# Reworking a nanobody interface on a Pseudomonas DUF1330 protein, mutant by mutant

The target is a DUF1330 domain-containing protein from Pseudomonas.

Target sequence: MKLNVISEAHQPSPVSAVVLDGRVSQPMFGELDVRRLQLSPAVDGQPGVQVTGVKQDLARWAEVQGPTMLVAFQFQAPDASDNADALARYVADREPALTRHGGRVVISAVTERGEQWSFDGFEIIEFPSADTVGQLMQDPDYRNRTAASSAVFGGAFAMAPIQAA

Starting nanobody, the first template, numbered sequentially along the chain: QVQLQESGGGSVQPGGSLTLSCAASGYLGDLWMVGWFRQAPGKENEGVAAILILFGATTYADSVKGRFTISRDNAKDTVYLRMNSLKPEDTAIYYCASPSINFYNIEGWKYWGQGTQVTVSS

Predicted structure:
Amino acid sequence: MKLNVISEAHQPSPVSAVVLDGRVSQPMFGELDVRRLQLSPAVDGQPGVQVTGVKQDLARWAEVQGPTMLVAFQFQAPDASDNADALARYVADREPALTRHGGRVVISAVTERGEQWSFDGFEIIEFPSADTVGQLMQDPDYRNRTAASSAVFGGAFAMAPIQAA
Amino acid sequence: QVQLQESGGGSVQPGGSLTLSCAASGYLGDLWMVGWFRQAPGKENEGVAAILILFGATTYADSVKGRFTISRDNAKDTVYLRMNSLKPEDTAIYYCASPSINFYNIEGWKYWGQGTQVTVSS
Repeated sequence: MKLNVISEAHQPSPVSAVVLDGRVSQPMFGELDVRRLQLSPAVDGQPGVQVTGVKQDLARWAEVQGPTMLVAFQFQAPDASDNADALARYVADREPALTRHGGRVVISAVTERGEQWSFDGFEIIEFPSADTVGQLMQDPDYRNRTAASSAVFGGAFAMAPIQAA
Repeated sequence: QVQLQESGGGSVQPGGSLTLSCAASGYLGDLWMVGWFRQAPGKENEGVAAILILFGATTYADSVKGRFTISRDNAKDTVYLRMNSLKPEDTAIYYCASPSINFYNIEGWKYWGQGTQVTVSS
């Protein structure tokens, strides 16, 4: 898949066959100069950065009703060949606590960096309420399960609301 | 229940530096985020910087980017705010805080220190 990023300073040509189209609000944490994200199948000549999903349920995007968060991140000095494995380990470790709090992953993916996209990956997660993020992050089971696998984060990190465009 | 205690405030000339400390009475690793806020006389609280304890990721207000650095020392259960190139407009009472639920609104920040005064004047 390809990630097409629209910002204040960058408005790429329209893409076809968009499977996820999201409008991004102001970040709640970190810096993110992104107004809109689009995911589409990888086709020759299509703009955007390469995306490799480690967990995805893109059909869920059409059914999203609750608060939804975009998380964009850089890994702290990981081996680039291991980025997908590092994210997959974290996602697997988090899954029991995320599910207990009613969170549902739309996509967790690693990305190549591009001119308008400086991150190594992103996630889109639906939550039952605005409070669920804090409840998850304070859950001792979440913290204990992810203690080792979360150590790969520590570069740039941003969190912003996202909703269907 | 965690208690937070600021220290390191004081008076400094413009262009000077100061480091604030926020000591947690419990295990810092039990907090998911610590933030620094400031309140100048007659003004609302303003977020200055925050750190995600588990991830080490940081964020800053535009007014302090490049001048202030937030960091943590889990072994000492302490978060730091290093302030460089201080300006008169940085004069405020500085608070460290931790959210209990929602960090989107100031009301979600439930655990607060008592504050430490920073004064920048010639």

All structures and binding effects described here were computed, not measured, and any of them could be wrong.

1. The first mutant carried two replacements, G29E in CDR1 and I101T in CDR3. It outperformed the template in silico by a plain margin. In the template, G29 made only marginal contact with the target's R143, while I101 rested against the target's D131. In the mutant, the backbone of E29 hydrogen-bonded to R143, and T101 touched both D131 and Q135 of the target. The smaller, more polar threonine may be more at home than isoleucine beside these two polar residues, but the two replacements were not separated, so neither can claim the gain. Both were carried forward, and this mutant became the new template.

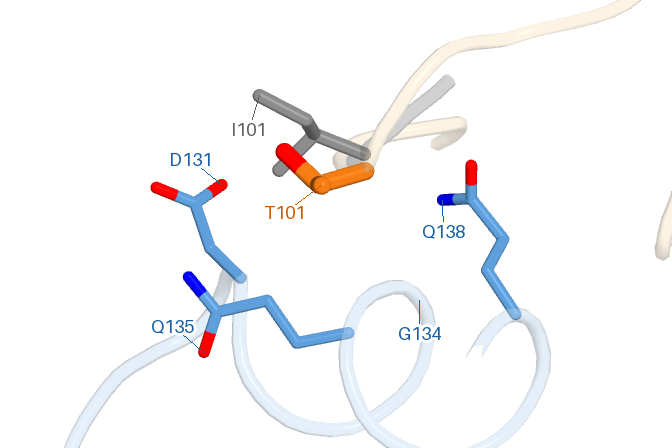
Close-up of I101T, with the old side chain in gray, the new one in orange and the target's D131, G134, Q135 and Q138 in blue. Only one of the repeated predictions is pictured each time, with dashes for its possible hydrogen bonds; the description keeps to bonds found in a majority of the models.

2. The next mutant combined T58Y in CDR2 with F103N in CDR3. The pair was computed to be strongly unfavorable. T58 had sat at the edge of the target's F29 with little contact, and F103 had lain against the target's M28. The model could not place either Y58 or N103 reliably, so no new contacts can be described. Asparagine is polar and a poor substitute for phenylalanine beside a nonpolar methionine, which may account for part of the loss, though the larger side chain at 58 could also have contributed. The template was unchanged.

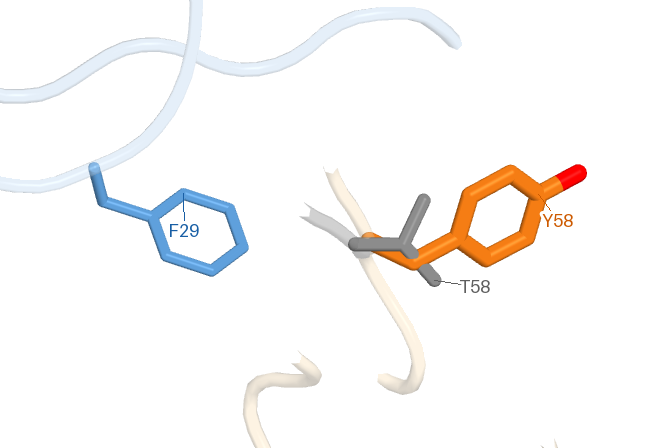
Close-up of T58Y, with the target's F29.

3. F55Y in CDR2 was tested together with S100D in CDR3. This mutant underperformed the template in silico by a wide margin. F55 had been surrounded by the target's Y90, M137, S150, F153 and F157. Y55 kept M137 and F153 and gained a hydrogen bond to the target's Y142, but lost its contacts with Y90, S150 and F157. D100 kept the backbone hydrogen bond that S100 had made to the target's Q138. The whole pose shifted, and the side chain of T59 lost its hydrogen bond to the backbone of the target's G30. The added hydroxyl may suit this largely nonpolar pocket poorly, but S100D changed at the same time and could share the blame. Neither replacement was kept.

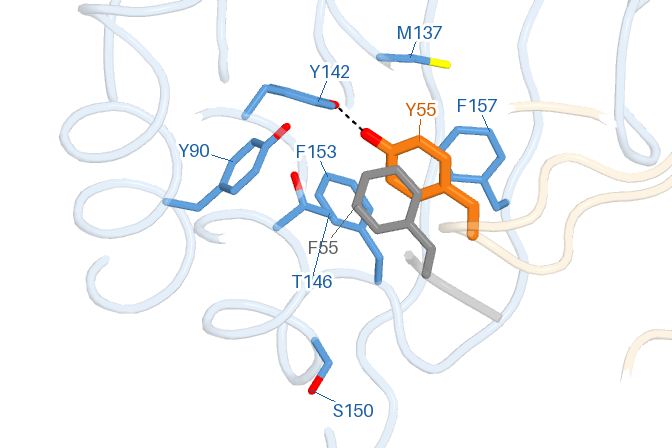
Close-up of F55Y, with the target's Y90, M137, Y142, T146, S150, F153 and F157.

4. Two neighboring CDR2 leucines were changed in one mutant, L52N and L54H. It was predicted to weaken binding greatly. L52 had covered the target's F29, M137 and F157, whereas N52 only grazed M137. L54 had rested on the target's Y142 and S150, whereas H54 moved to R143. Elsewhere, F55 picked up Y142 but lost S150, T101 gained a hydrogen bond to D131, and F103 reached V133. A57 lost F29, and T59 lost its hydrogen bond to the G30 backbone. The likeliest reading is that polar side chains could not replace the leucines' nonpolar contact, though the trial does not show which position mattered more. The template stayed as it was.

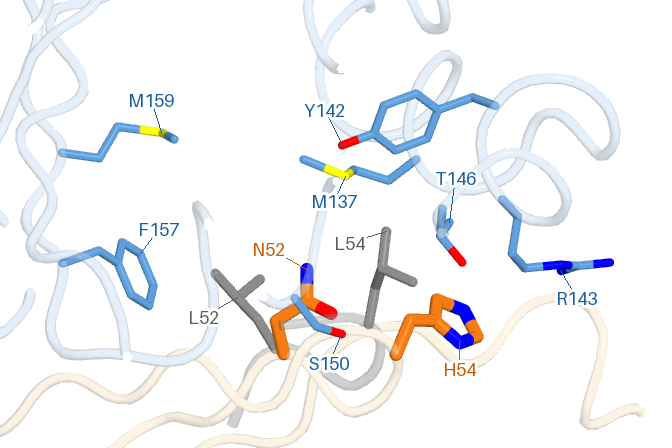
Close-up of L54H and L52N, with the target's M137, Y142, R143, T146, S150, F157 and M159.

5. The next mutant had a single replacement, P99D in CDR3. It was computed to be favorable, a plain improvement over the template. P99 had made no steady contact with the target, and D99 made only slight contact with Q138. The larger changes lay further along the loop: N102 now touched the target's M28, F103 formed a backbone-to-backbone hydrogen bond with M28, and Y104 settled on P27. In exchange, W32 lost G134 and Q138, and F55 lost M137. Proline restricts the backbone, so removing it may have let CDR3 settle differently against the target. D99 was carried forward in the new template.

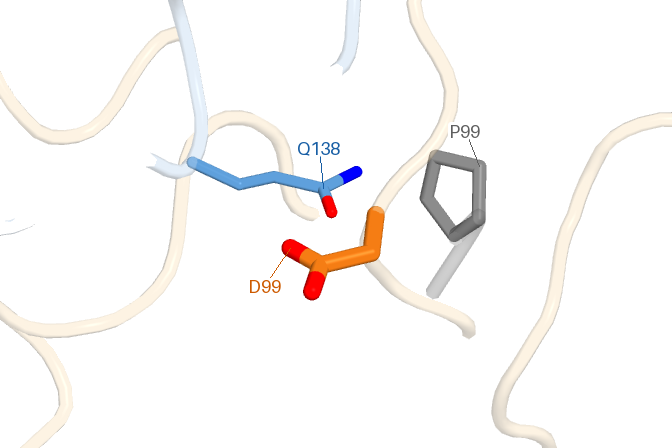
Close-up of P99D, with the target's Q138.

6. T59D in CDR2 was paired with T101I in CDR3, the latter restoring the starting design's residue at 101. The pair gave a plain predicted gain. T59 had touched the target's F29, and its side chain had hydrogen-bonded to the backbone of G30. D59 did both and also lay against G30. T101 had rested on the target's G134, while I101 reached M28, V133 and M137. One contact was lost, the hydrogen bond from the side chain of Y104 to the G30 backbone. Isoleucine is nonpolar and should suit its nonpolar neighbors here, but the gain cannot be divided between the two positions. Both replacements entered the new template.

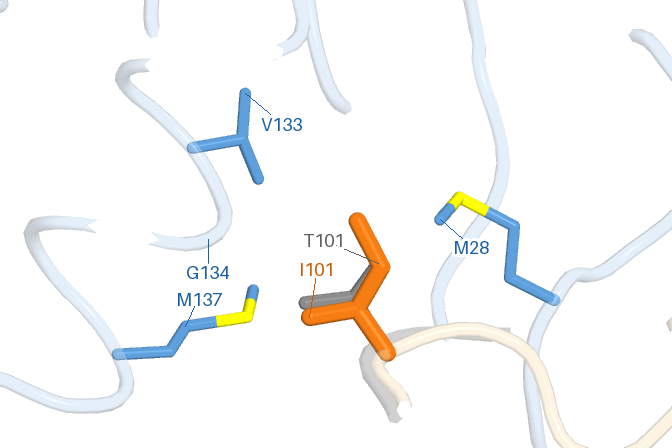
Close-up of T101I, with the target's M28, V133, G134 and M137.

7. F55Y returned, this time with D59P, also in CDR2. The mutant was predicted to weaken binding by a large amount. In the template, F55 was in contact with the target's Y90, S150, F153 and F157, while D59 touched F29 and G30 and hydrogen-bonded through its side chain to the G30 backbone. Neither new residue could be positioned with confidence. Proline's side chain cannot form a hydrogen bond, so that link to G30 was probably lost. Since F55Y was again tested with a partner, its own effect remained unresolved. The template did not change.

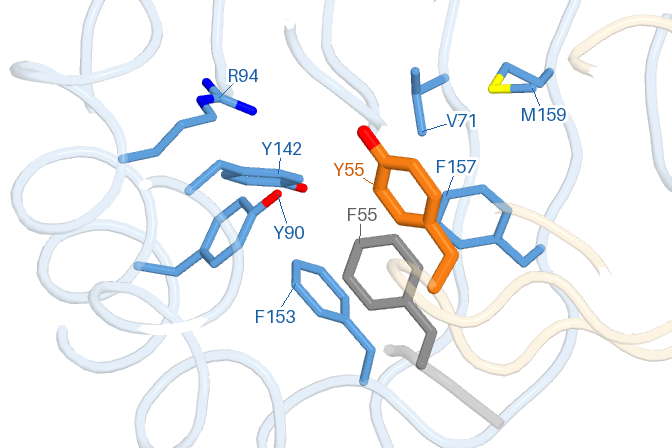
Close-up of F55Y, laid onto the earlier design's pose, with the target's V71, Y90, R94, Y142, F153, F157 and M159.

8. S100V in CDR3 was tested alone. It produced a large predicted loss. S100 made only slight contact with the target's Q138, and the model gave no dependable position for V100. The template's contacts are too sparse at this position to explain so large an effect. Because the replacement was made alone, however, the loss can be assigned to it. Serine was retained.

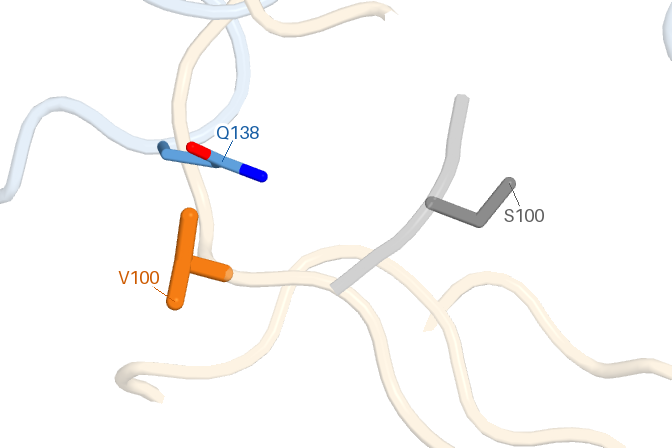
Close-up of S100V, laid onto the earlier design's pose, with the target's Q138.

9. L52W in CDR2 was combined with N102V in CDR3. The mutant underperformed in silico, again by a wide margin. L52 had lain against the target's F29 and F157, and N102 against M28. The predicted placement was unreliable for both W52 and V102. Tryptophan is much larger than leucine and may not fit the same space, but N102V could equally have driven the loss. Both original residues stayed in the template.

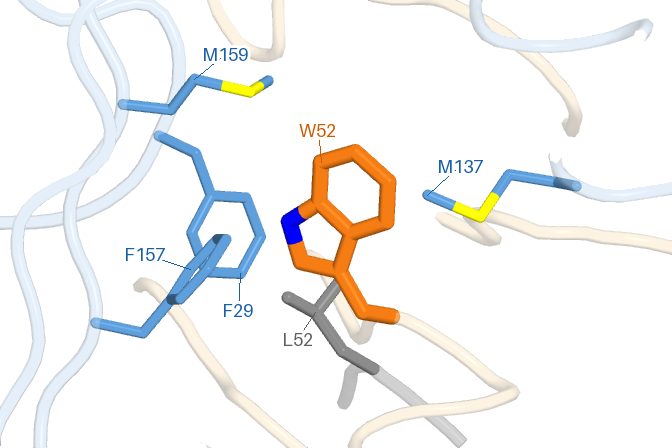
Close-up of L52W, with the target's F29, M137, F157 and M159.

10. Position 102 was then changed by itself, with N102M in CDR3. This replacement was computed to be highly unfavorable. N102 had rested on the target's M28, and M102 did the same. The listed contact survived, so it does not explain the loss. The result does show that touching M28 was not enough to preserve the predicted affinity. The template kept N102.

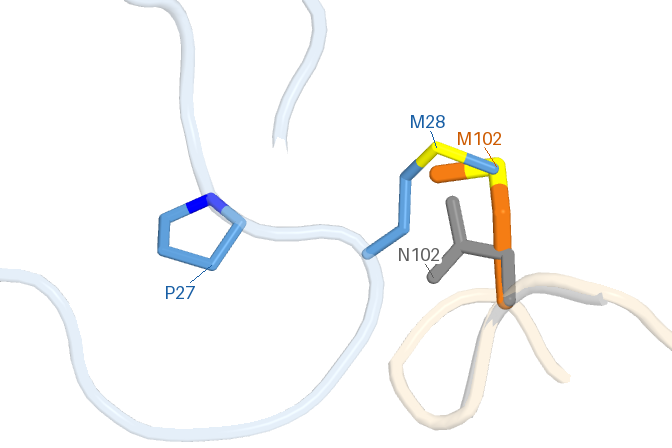
Close-up of N102M, with the target's P27 and M28.

11. One mutant joined D30L in CDR1 to Y104E in CDR3. It was predicted to bind far more weakly than the template. D30 had formed a salt bridge with the target's R143. L30 instead touched P140 and hydrogen-bonded to R143 through its backbone, as L31 now did too. Y104 had covered the target's P27, M28 and F29, while E104 only brushed P27 and M28. Leucine has no charge with which to pair with arginine, which is one plausible cause, but the weaker contact at 104 may have mattered as much. Neither replacement was adopted.

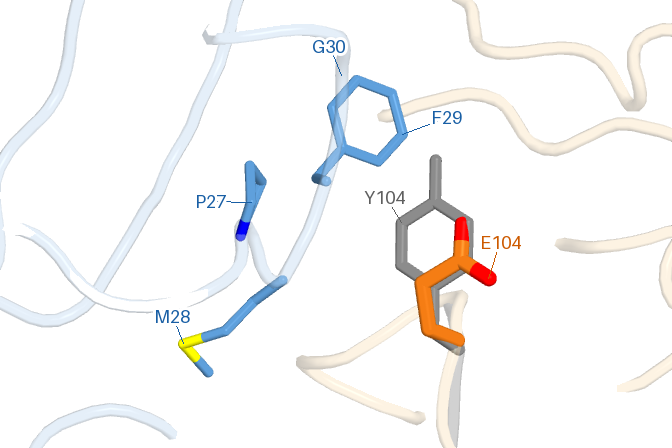
Close-up of Y104E, with the target's P27, M28, F29 and G30.

12. The two CDR2 leucines were altered together again, as L52D and L54M. The result was a large predicted loss. In the template, L52 sat against the target's F29 and F157, and L54 against Y142 and S150. No trustworthy position emerged for D52 or M54. A negative charge is a poor match for the two phenylalanines near position 52, which offers a likely reason. The effect of the milder L54M cannot be read from this pair. The leucines remained.

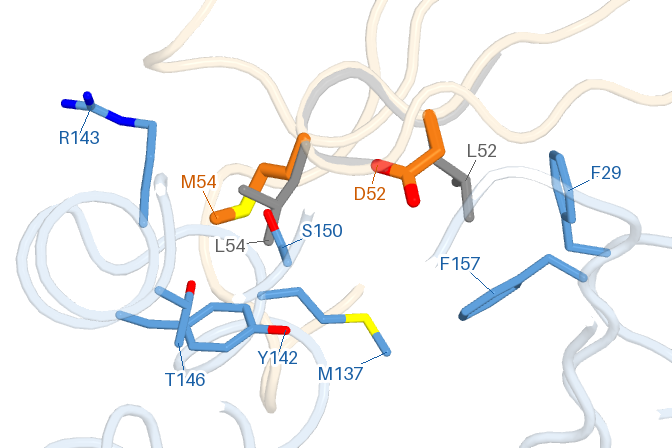
Close-up of L54M and L52D, laid onto the earlier design's pose, with the target's F29, M137, Y142, R143, T146, S150 and F157.

13. W32F, in CDR1, was tested alone. It was computed to be neutral, performing about as well as the template. W32 had lain against the target's M137. F32 kept that contact and added M159, while I101 lost its own contact with M137. Both side chains are aromatic and nonpolar, which may be why the exchange was tolerated. With no clear gain, the template kept W32.

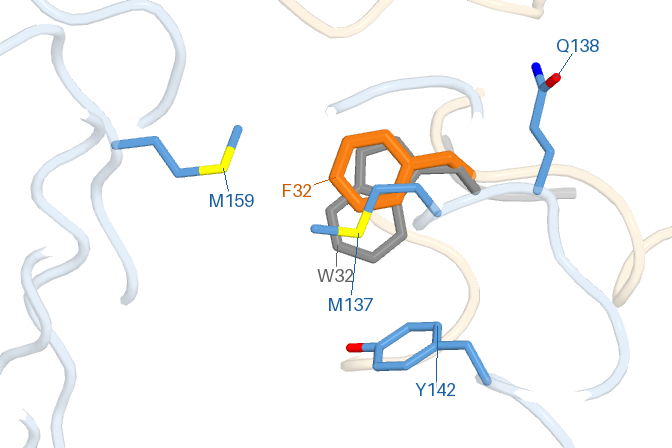
Close-up of W32F, with the target's M137, Q138, Y142 and M159.

14. A50T in CDR2 was paired with S100A in CDR3. This mutant was predicted to weaken binding severely. A50 had barely met the target's F29, and S100 had made only light contact with Q138. Neither T50 nor A100 was modelled with confidence. Such slight contacts do not explain the size of the loss, and the trial cannot say which replacement caused it. Both were left out of the template.

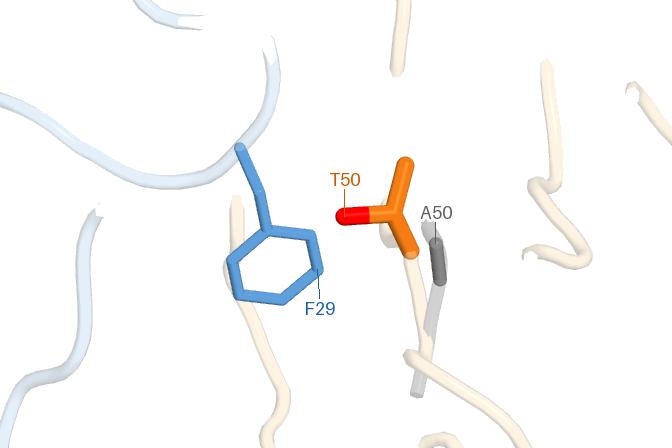
Close-up of A50T, with the target's F29.

15. E29S revisited CDR1 with a single replacement. It neither outperformed nor underperformed the template to any clear degree in silico. E29 had hydrogen-bonded to the target's R143 through its backbone, and S29 did likewise. Because that bond does not depend on the side chain, its survival may explain the neutral result. It also suggests that glutamate's negative charge adds little here. E29 stayed in place.

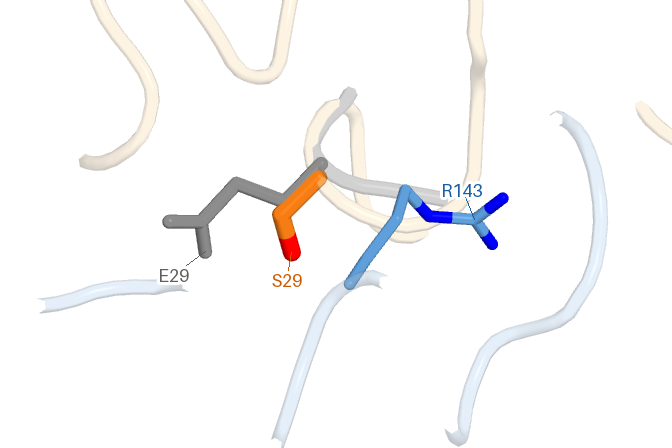
Close-up of E29S, with the target's R143.

16. M33Y in CDR1 was combined with D99N in CDR3. The pair was computed to be strongly unfavorable. M33 had rested on the target's F29, and D99 had hydrogen-bonded to Q138. The model settled on no reliable position for Y33 or N99. The replacements changed size at one position and charge at the other, and the contacts do not show which change mattered. The template was not altered.

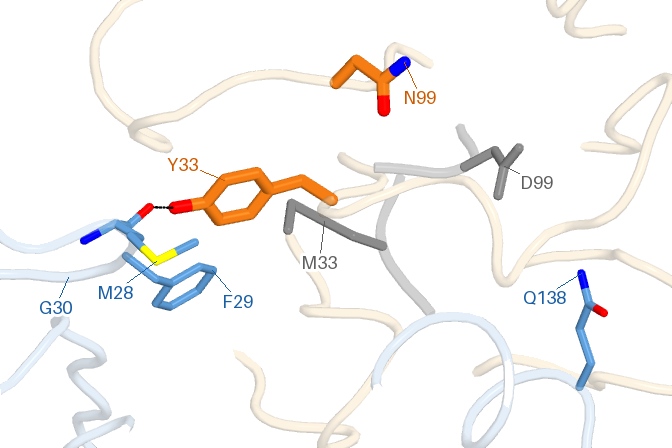
Close-up of M33Y and D99N, with the target's M28, F29, G30 and Q138.

The best design overall was therefore the mutant from trial 6. It differs from the starting nanobody by G29E, T59D and P99D, with I101 back in its original form, and its predicted binding is far stronger than the starting design's.

Best design: QVQLQESGGGSVQPGGSLTLSCAASGYLEDLWMVGWFRQAPGKENEGVAAILILFGATDYADSVKGRFTISRDNAKDTVYLRMNSLKPEDTAIYYCASDSINFYNIEGWKYWGQGTQVTVSS

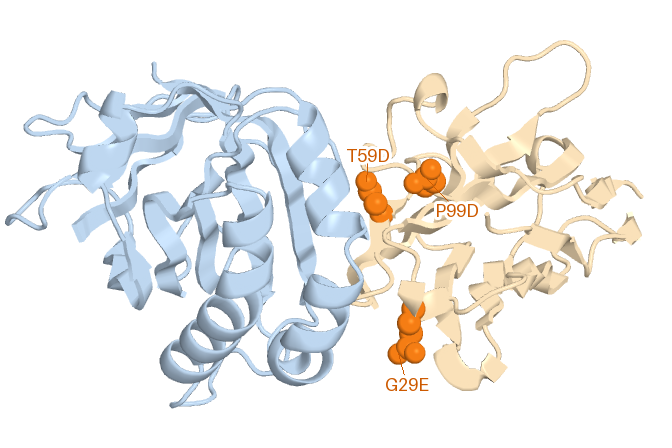
The whole final complex, with the target in pale blue, the binder in pale orange and the side chains that differ from the start shown as orange spheres.

## What this target wants from a binder

The predictions favor a nonpolar CDR2 surface facing the target's F29, Y90, Y142, S150, F153 and F157. Leucine at 52 and 54 and phenylalanine at 55 fill that role. Every replacement tried at these positions coincided with a large predicted loss, although each was tested alongside another change. Polar or charged residues at 52 look especially risky, and tryptophan there fared no better.

Around the target's P27 to G30, the predictions favor aspartate at 59, which hydrogen-bonds to the G30 backbone, and an aromatic residue at 104. Proline at 59 and glutamate at 104 both appeared in mutants with large losses, again with partners. In CDR3, aspartate at 99 has the clearest support, since it improved on proline when changed alone. Serine at 100 and asparagine at 102 are best left in place, because single replacements at each were costly for reasons the contacts do not reveal. Position 101 is less settled: threonine and isoleucine each appeared in an improved mutant, in different templates and with different partners.

Charge is useful where it finds an opposite partner. D30 pairs with the target's R143, and the binder's K65 pairs with E31, though K65 was never varied. D62 lies near E31 with the same charge, an untested weak point. Positions 29 and 32 appear more forgiving: serine matched glutamate at 29, and phenylalanine matched tryptophan at 32. Overall, the predictions favor keeping the nonpolar CDR2 contacts intact, matching charges at the edges, and changing CDR3 cautiously, one position at a time.